The target was small ribosomal subunit protein bS20 from the PVC group.

Target sequence: MPNIKSAKKRLLTSEKSRQGNKSVKSRITTTRRKFISAVAGDDKTAADAAFGTFCSALDKGVKRGAIKKNNANRRKSRAAARLSSGFAA

Starting antibody Fv, numbered sequentially along each chain: VH: EVQLLESGPELVRLGASVKVSCKASGYNFDYATIYWVKQSHGKSLEWIGYIFTVKNFTSYNQKFKGKATLTVDKSSSTAFMHLNSLTSEDSAVYYCARYMGPIRTDDEYLYWGQGTSVTVSS VL: DIVMTQAAPSVPVTPGESVSISCRSSKSLLDDDGDSLLYWFLQRPGQSPQLLIYRASNRASGVPDRFSGSGSGTAFTLRISKVEAEDVGVYYCMQDFELPYTFGGGTKLDVK

The predicted pose of the binder on its target:
């Protein structure tokens, strides 16, 4: 049985990691929703900014280990396609 | 309508390079997502990579890193794929395609060029 | 890389009959949004590929109602009812769940 001090350290470390990943995943979700909304509008500058913010959130997710790089790259590809479709012609 | 016109057939020597062009019309090239696909004779399709012009980022299939380079010229609405150090395994038809994803509806679209045949001879 | 398998390299069919074409992926294609990121293409002889079905079950614009897609996760089916002579060609499945995007080996539809 690990001593009480060792078990407490493991619990605190696990909770910190879980809360950090939850915050990063929530930011990814929030920035995605803002990006989709911006693309549905008519303001290209706002859509470009929202795309950049979403991509940054994905990059931070990869750095924190909350999502895998291939997943982030796929999400960027689909977001780029939305931006292209929203302001084509 | 959206149209993609690729450059004509290429007959090239072993070790040479080739540049395939893909000219887009009927849409805003400042916001372009262009996919490139290889099809060797009698074989399936292979995704090479894509280029997205807004953030100047590309993504390549690892198999084609060092072989293919994707670029765009926004002033002519043309995407390019450069293949270097050609071998007989590079003989294929190469397609460009433009992807348009969902916005207000759930619809997705994919528009293809007519293909460029590249034949590598000794 | 995700391997896409079309077990049948060709399928003979008589015009007016129905046919099903199968595709399996080595990994689940189910996205966080509940979509299976599986796409079907037709390549008619001498032509470029054409999108038929996106996200497993959605018919692309201009594609006749006789084409339908089904399946989820790792197993997918393209069904063609009342096959017509112009349906001849090779049918490919593709995944865009993760990079690199990958295609199945194709299934040739031999319309007699």
């Amino acid at each position: 049985m690990p001593n009480i001090k060792s078990a407490k350290k493991r619990l605190l470390t696990s909770e910190k990691s879980r809360q950090g990943n939850k915050s990063v995943k929530s930011r990814i979700t929030t920035t995605r929703r803002k990006f989709i909304s911006a693309v549905a509008g008519d303001d290209k500058t706002a859509a470009d900014a929202a795309f950049g913010t979403f991509c940054s959130a994905l990059d931070k997710g990869v750095k924190r280990g909350a999502i895998k790089k291939n997943n982030a790259n796929r999400r960027k590809s689909r977001a780029a396609a939305r931006l292209s479709s929203g302001f084509a012609a | 309508e959206v149209q993609l016109l690729e450059s004509g057939p290429e007959l090239v020597r072993l070790g040479a390079s080739v540049k395939v062009s893909c000219k887009a019309s009927g849409y805003n090239f400042d916001y372009a997502t262009i996919y490139w696909v290889k099809q060797s004779h009698g074989k399936s399709l292979e995704w090479i990579g894509y280029i997205f012009t807004v953030k100047n980022f590309t993504s390549y299939n690892q198999k084609f890193k060092g072989k293919a380079t994707l670029t765009v010229d926004k002033s002519s609405s043309t995407a390019f794929m450069h293949l270097n150090s050609l071998t007989s395994e590079d003989s294929a038809v190469y397609y460009c395609a433009r992807y348009m994803g969902p916005i207000r509806t759930d619809d997705e679209y994919l528009y293809w060029g007519q293909g460029t045949s590249v034949t590598v001879s000794s | 890389d995700i391997v896409m398998t079309q077990a049948a390299p060709s399928v003979p069919v008589t015009p007016g009959e129905s046919v099903s074409i199968s595709c399996r992926s080595s990994k689940s294609l189910l996205d966080d949004d509940g979509d299976s990121l599986l796409y079907w293409f037709l390549q008619r002889p001498g032509q470029s590929p054409q999108l038929l079905i996106y996200r497993a079950s959605n018919r692309a614009s201009g594609v006749p109602d006789r084409f339908s897609g089904s399946g989820s996760g790792t197993a997918f089916t393209l069904r063609i009812s009342k096959v017509e002579a112009e349906d001849v060609g090779v049918y490919y499945c593709m995944q865009d769940f993760e990079l690199p995007y990958t295609f199945g080996g194709g299934t040739k539809l031999d319309v007699k």

All structures and effects on binding described here were computed, not measured.

The first variant combined heavy F52W, heavy R104Q and light Y39F, and its predicted binding was weaker than that of the starting design, the initial reference. Heavy F52 had rested against target A80 and L83, heavy R104 had hydrogen-bonded to the target A40 backbone, and light Y39 had grazed target R78. The variant could not be placed reliably, leaving the cause unknown.

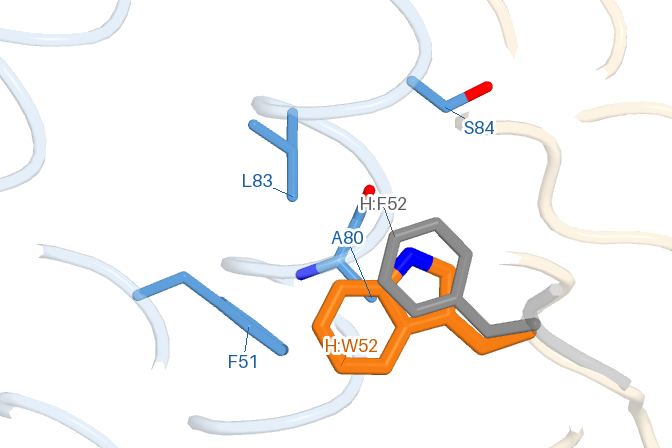
Heavy F52W overlaid on the reference pose, with the old side chain gray, the new one orange, and target F51, A80, L83 and S84 blue. Dashes in these pictures mark polar contacts in a single prediction; the text follows the consensus of the predictions, so the two can differ.

Heavy T33V, heavy M100S and light R55W were together predicted to be damaging. Both heavy residues had made only glancing contact, while light R55 lay near the similarly charged target R78. Without a dependable structure, any relief of that repulsion could not be assessed.

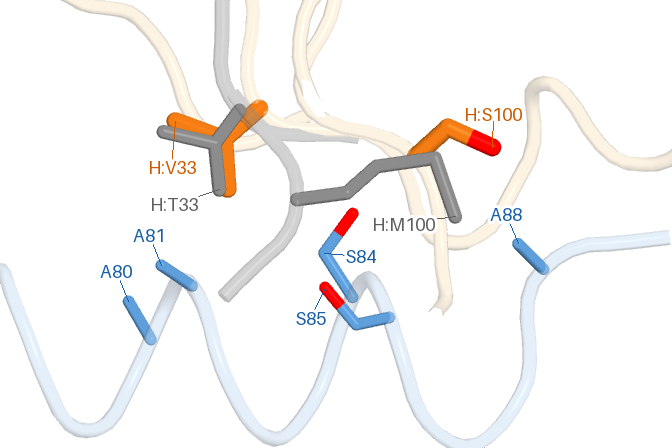
Heavy T33V and M100S overlaid on the reference pose, near target A80, A81, S84 and S85.

With heavy F52H, heavy R104L and light Y39Q, predicted binding was weaker. These mutations put a more polar ring where heavy F52 had met target A80 and L83, and removed the side-chain hydrogen-bond donor facing target A40. The new arrangement was too uncertain to implicate any one change.

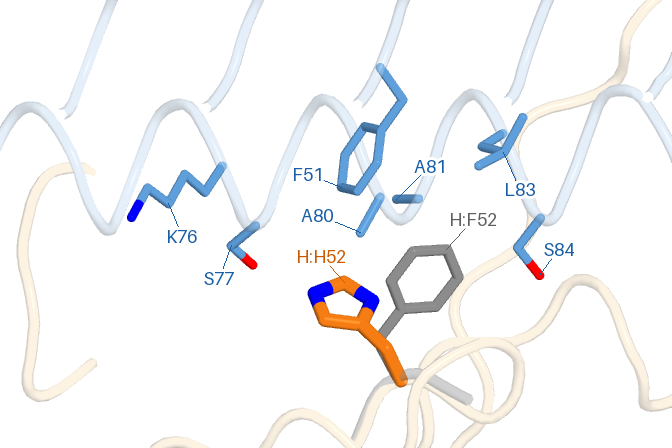
Heavy F52H overlaid on the reference pose, near target F51, A80 and L83.

Combining heavy Y31W, Y35F and Y99I weakened predicted binding. In the reference, heavy Y31 nestled among target K44, L83, S84 and F87, heavy Y35 brushed target S77, and heavy Y99 covered target A81. The contacts of their replacements could not be established.

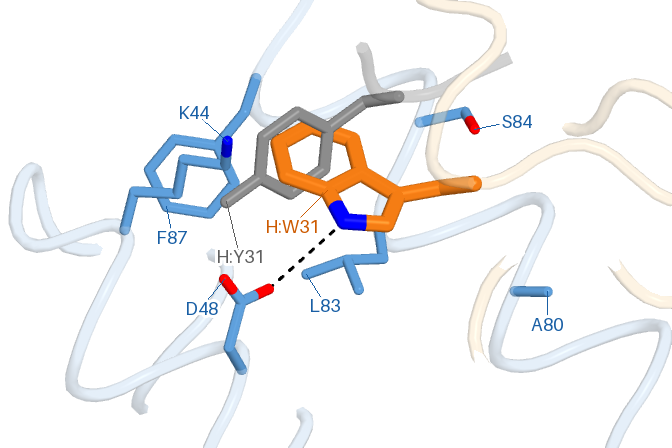
Heavy Y31W beside target K44, D48, L83, S84 and F87.

Heavy G101V, in CDR-H3, made predicted binding much stronger. Glycine had offered only a backbone hydrogen bond to target S85; valine kept it and packed against target A81 and R82, probably filling unused space along the helix. The pose also shifted, so that heavy D30 formed a salt bridge with target K44 and heavy I103 reached target A40 and R82, while heavy Y27, V54 and K55 lost packing contacts. This variant became the reference.

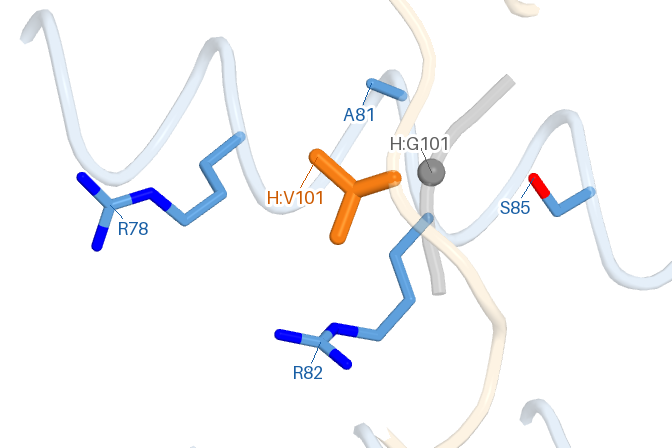
Heavy G101V beside target R78, A81, R82 and S85.

Further along CDR-H3, heavy I103V was predicted to be tolerated, with no clear gain, and was not adopted. Valine lost contact with target G86 but retained packing against target V39, A40 and S85 and the backbone hydrogen bond to target R82. The smaller branched side chain appeared sufficient.

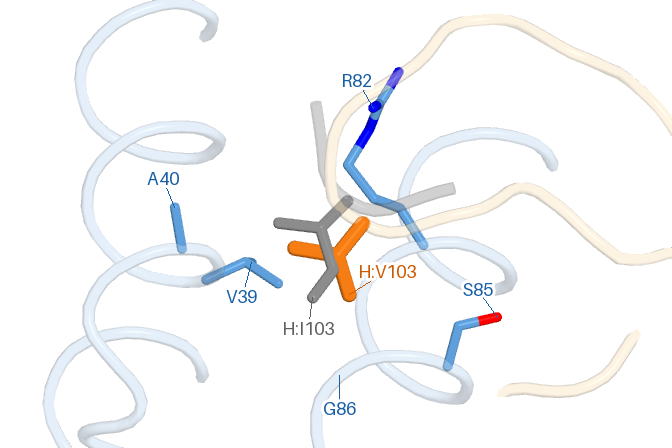
Heavy I103V beside target V39, A40, R82, S85 and G86.

The CDR-H2 mutation heavy F52M left predicted binding about the same. Phenylalanine had touched target F51 and A80, whereas methionine lay along target K76, S77 and A80, and heavy V54 took over the contact with target F51. The exchanges seemed to balance, and the reference stood.

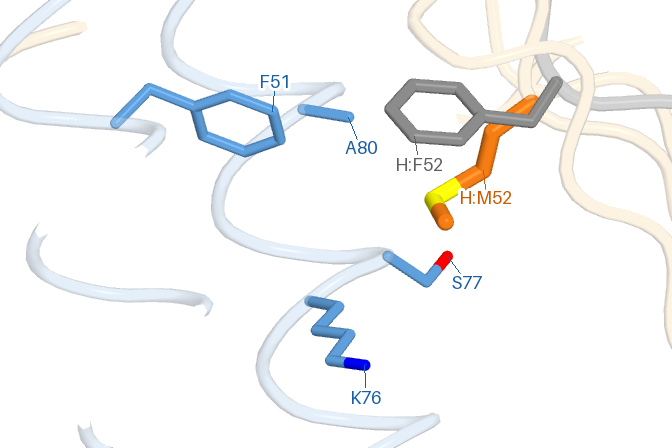
Heavy F52M beside target F51, K76, S77 and A80.

Heavy N28S, in CDR-H1, was predicted to be severely damaging. Asparagine had hydrogen-bonded to the target F87 backbone and, through its own backbone, to target S84. Serine kept only the packing against target A88 and A89, suggesting that the longer amide was needed to secure the target's C-terminal end.

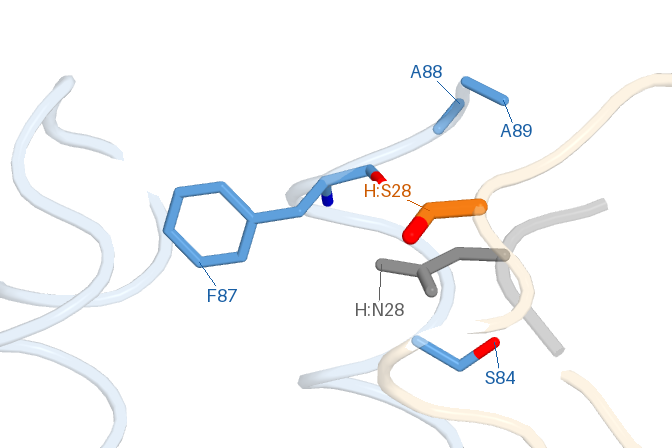
Heavy N28S beside target S84, F87, A88 and A89.

Predicted binding was much weaker with heavy I103E. The backbone hydrogen bond to target R82 survived, but packing against target V39, A40 and S85 disappeared. A carboxylate, which is costly to strip of water, was probably ill suited to this largely nonpolar patch.

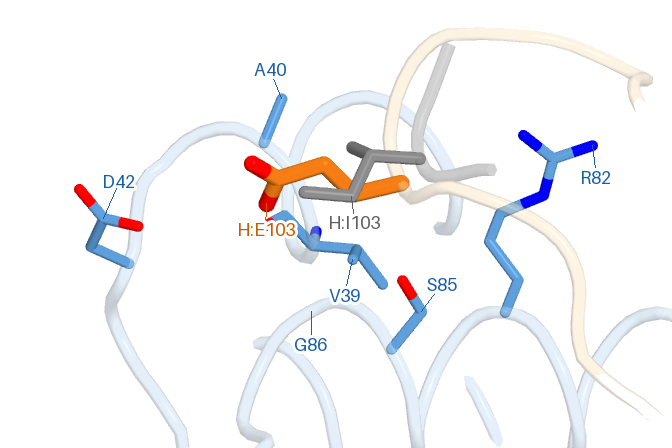
Heavy I103E beside target V39, A40, D42, S85 and G86.

At the same position, heavy I103P was predicted to be damaging. Proline preserved the bond to target R82 and contact with target S85, but no longer reached target V39, A40 or G86. New contacts elsewhere did not compensate, again pointing to the value of covering target V39 and A40.

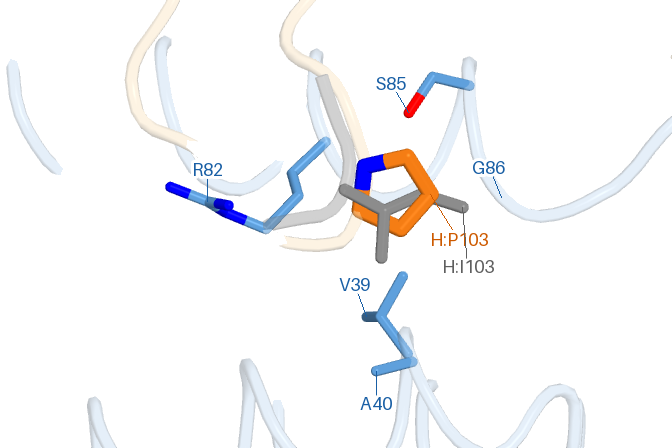
Heavy I103P beside target V39, A40, R82, S85 and G86.

The adjacent mutation heavy P102S weakened predicted binding. The contacts did not explain this, since the backbone hydrogen bond to target R82 remained and heavy V101 gained one to target A81. Proline's rigidity may have helped hold the loop in shape.

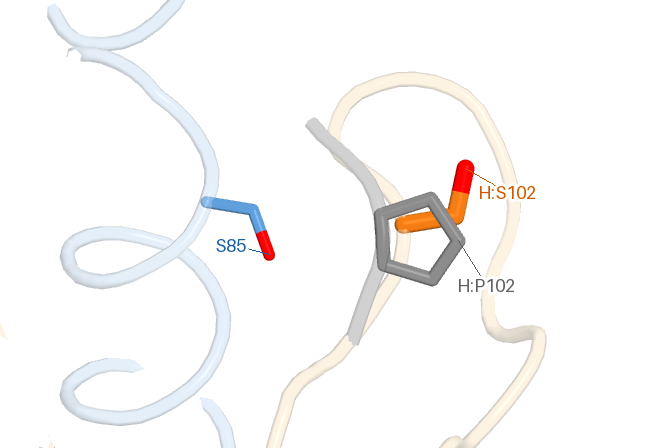
Heavy P102S beside target S85.

For heavy R104M, also in CDR-H3, predicted binding was weaker. Arginine had only skimmed target A40 and R82 in this reference, whereas methionine packed against target I36. The added nonpolar contact brought no net benefit, and the reason for the decline was unclear.

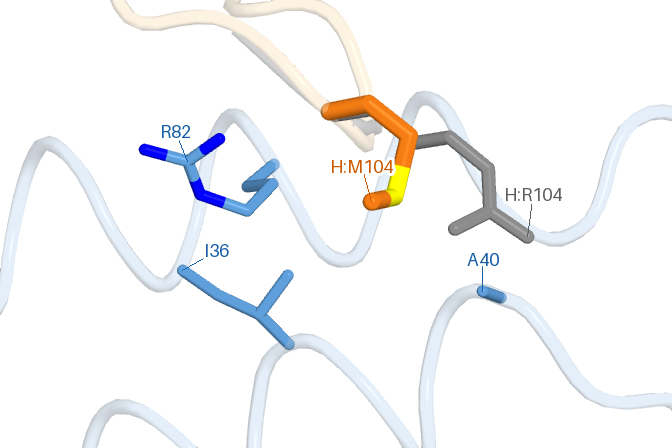
Heavy R104M beside target I36, A40 and R82.

A variant carrying heavy Y31N, F52R and Y99S had much weaker predicted binding. Heavy N31 lacked tyrosine's contacts with target K44 and D48, and heavy S99 scarcely reached target A81. Heavy R52 gave up packing against target F51 and A80 and brought a positive charge beside target K76. Lost aromatic surface and repulsion were both plausible causes, but could not be separated.

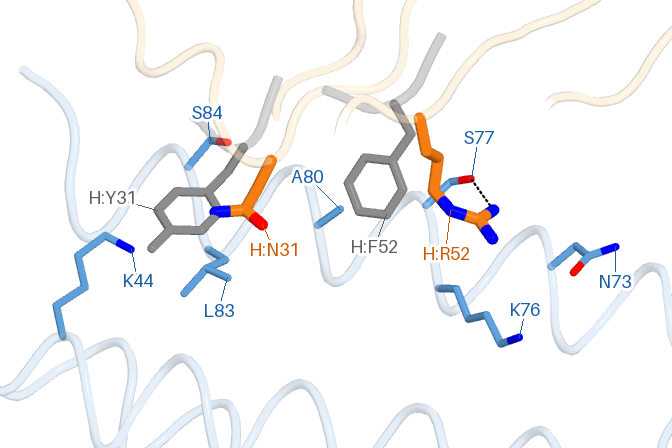
Heavy Y31N and F52R beside target K44, K76, A80, L83 and S84.

Heavy D106Y with light D31N and L37F was predicted to be highly damaging. Heavy D106 had formed salt bridges with target R32 and R82, while light D31 had paired with target R74 and light L37 had leaned against it. No trustworthy pose emerged, although removing acidic groups from this arginine-rich contact area may have contributed.

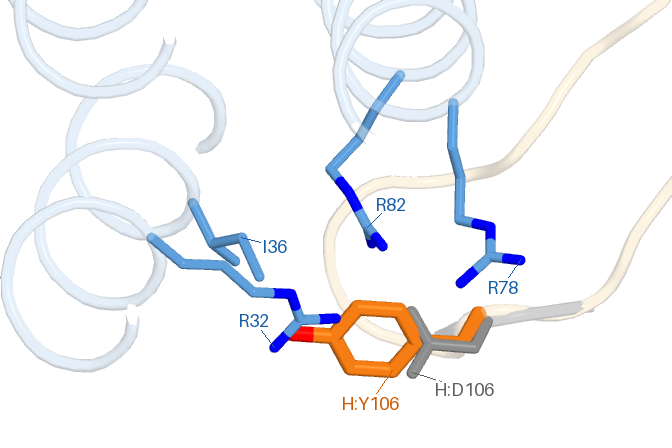
Heavy D106Y overlaid on the reference pose, near target R32, I36, R78 and R82.

On its own, heavy Y31R in CDR-H1 greatly weakened predicted binding. Arginine replaced tyrosine's hydrogen bond to target D48 with a salt bridge and still touched target K44, L83 and S84. However, heavy N28 lost its bond to target F87 and its packing against target A88, and heavy I103 lost packing against target S85. These disturbances may have outweighed the new charge pair.

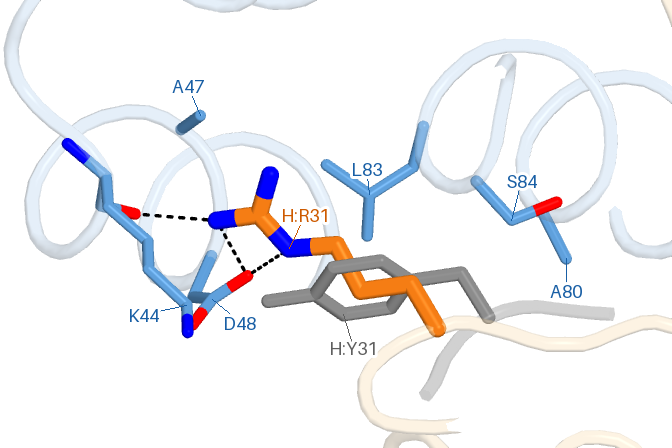
Heavy Y31R beside target K44, D48, L83 and S84.

Heavy T33N with light D31E and L37S produced little change in predicted binding. Heavy position 33 remained marginal to the interface, while both CDR-L1 positions loosened their hold on target R74, and light D33 lost its salt bridge to target R75. New packing of heavy V54 against target F51 and L83 may have offset this. The reference was retained.

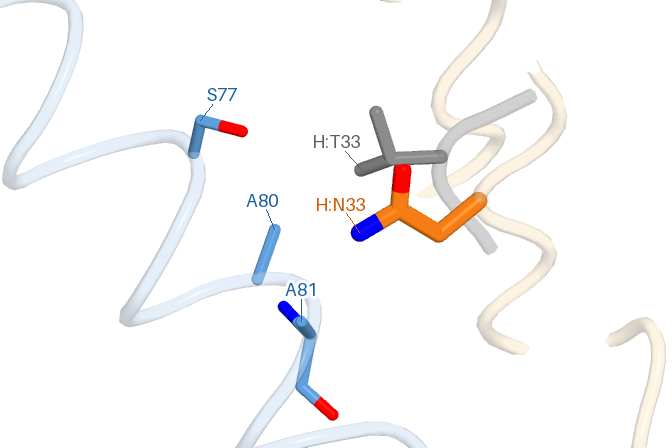
Heavy T33N beside target S77, A80 and A81.

Light F97Y, in CDR-L3, was predicted to be neutral and was not carried forward. Either ring made only slight contact with target N70, and tyrosine also grazed target K68, so the added hydroxyl apparently found no useful partner.

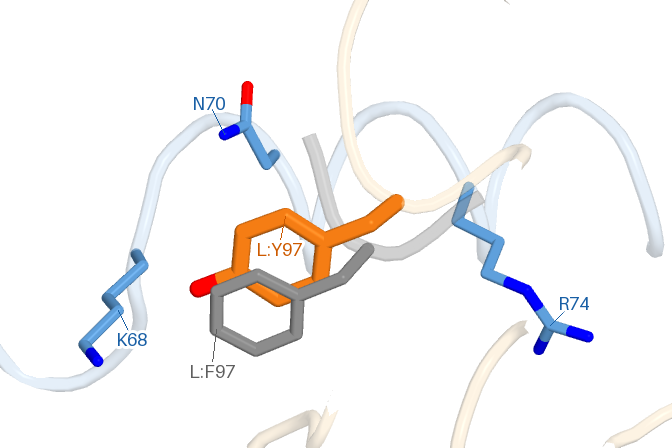
Light F97Y beside target K68, N70 and R74.

Heavy I103V together with light D33E and L37E was predicted to be advantageous, and this variant became the reference. Heavy V103 still covered target V39 and A40, and light E33 maintained the salt bridge to target R75. Light E37 kept leucine's packing against target R74 while adding salt bridges to target R74 and R78, and light Y39 and D96 also engaged target R78. Since heavy I103V alone had been neutral, light L37E seemed the likeliest contributor, although no variant isolated it.

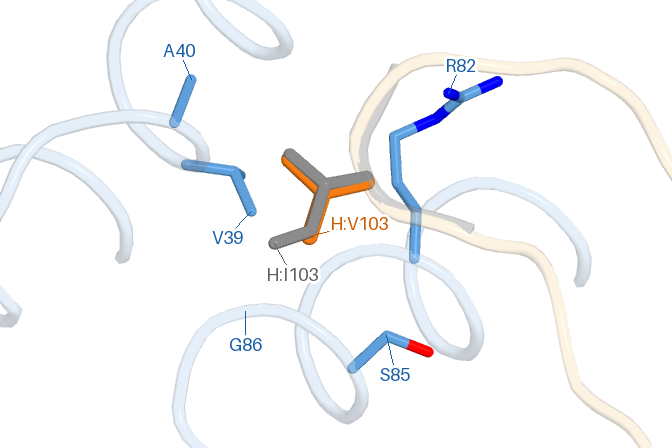
Heavy I103V beside target V39, A40, R82, S85 and G86.

The best design overall thus carried heavy G101V and I103V with light D33E and L37E. Its predicted binding was much stronger than that of the starting design, and its interface was modelled with moderate confidence.

Final sequence: VH: EVQLLESGPELVRLGASVKVSCKASGYNFDYATIYWVKQSHGKSLEWIGYIFTVKNFTSYNQKFKGKATLTVDKSSSTAFMHLNSLTSEDSAVYYCARYMVPVRTDDEYLYWGQGTSVTVSS VL: DIVMTQAAPSVPVTPGESVSISCRSSKSLLDDEGDSELYWFLQRPGQSPQLLIYRASNRASGVPDRFSGSGSGTAFTLRISKVEAEDVGVYYCMQDFELPYTFGGGTKLDVK

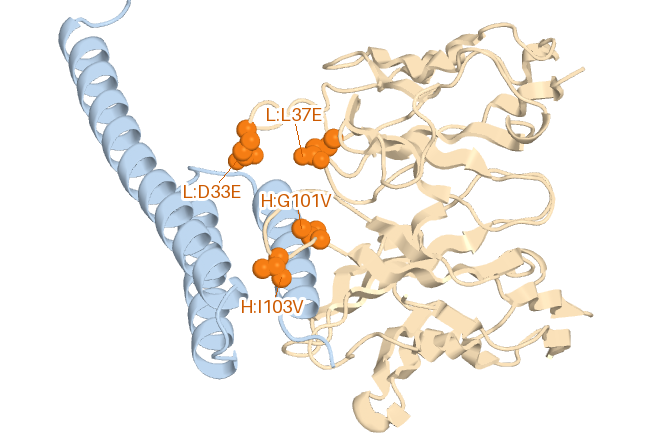
The final complex, with the target pale blue, the binder pale orange and side chains that differ from the start shown as orange spheres.

Overall, the predictions favored a CDR-H3 with branched, nonpolar side chains against the target's helices: valine at heavy 101, the clearest single gain, and valine or isoleucine at heavy 103, with heavy P102 and R104 retained. In CDR-H1, they favored the amide of heavy N28 at the target F87 backbone and the aromatic ring of heavy Y31 among target K44, D48 and L83. Heavy 52 accepted either phenylalanine or methionine.

Acidic side chains also appeared favorable opposite the target's arginines, notably heavy D106 near target R32 and R82 and light E37 near target R74 and R78, although this evidence came only from combined mutations. The predictions argued against glutamate or proline at heavy 103, serine at heavy 28 or 102, methionine at heavy 104, and arginine at heavy 31, even where the substitution offered a new contact.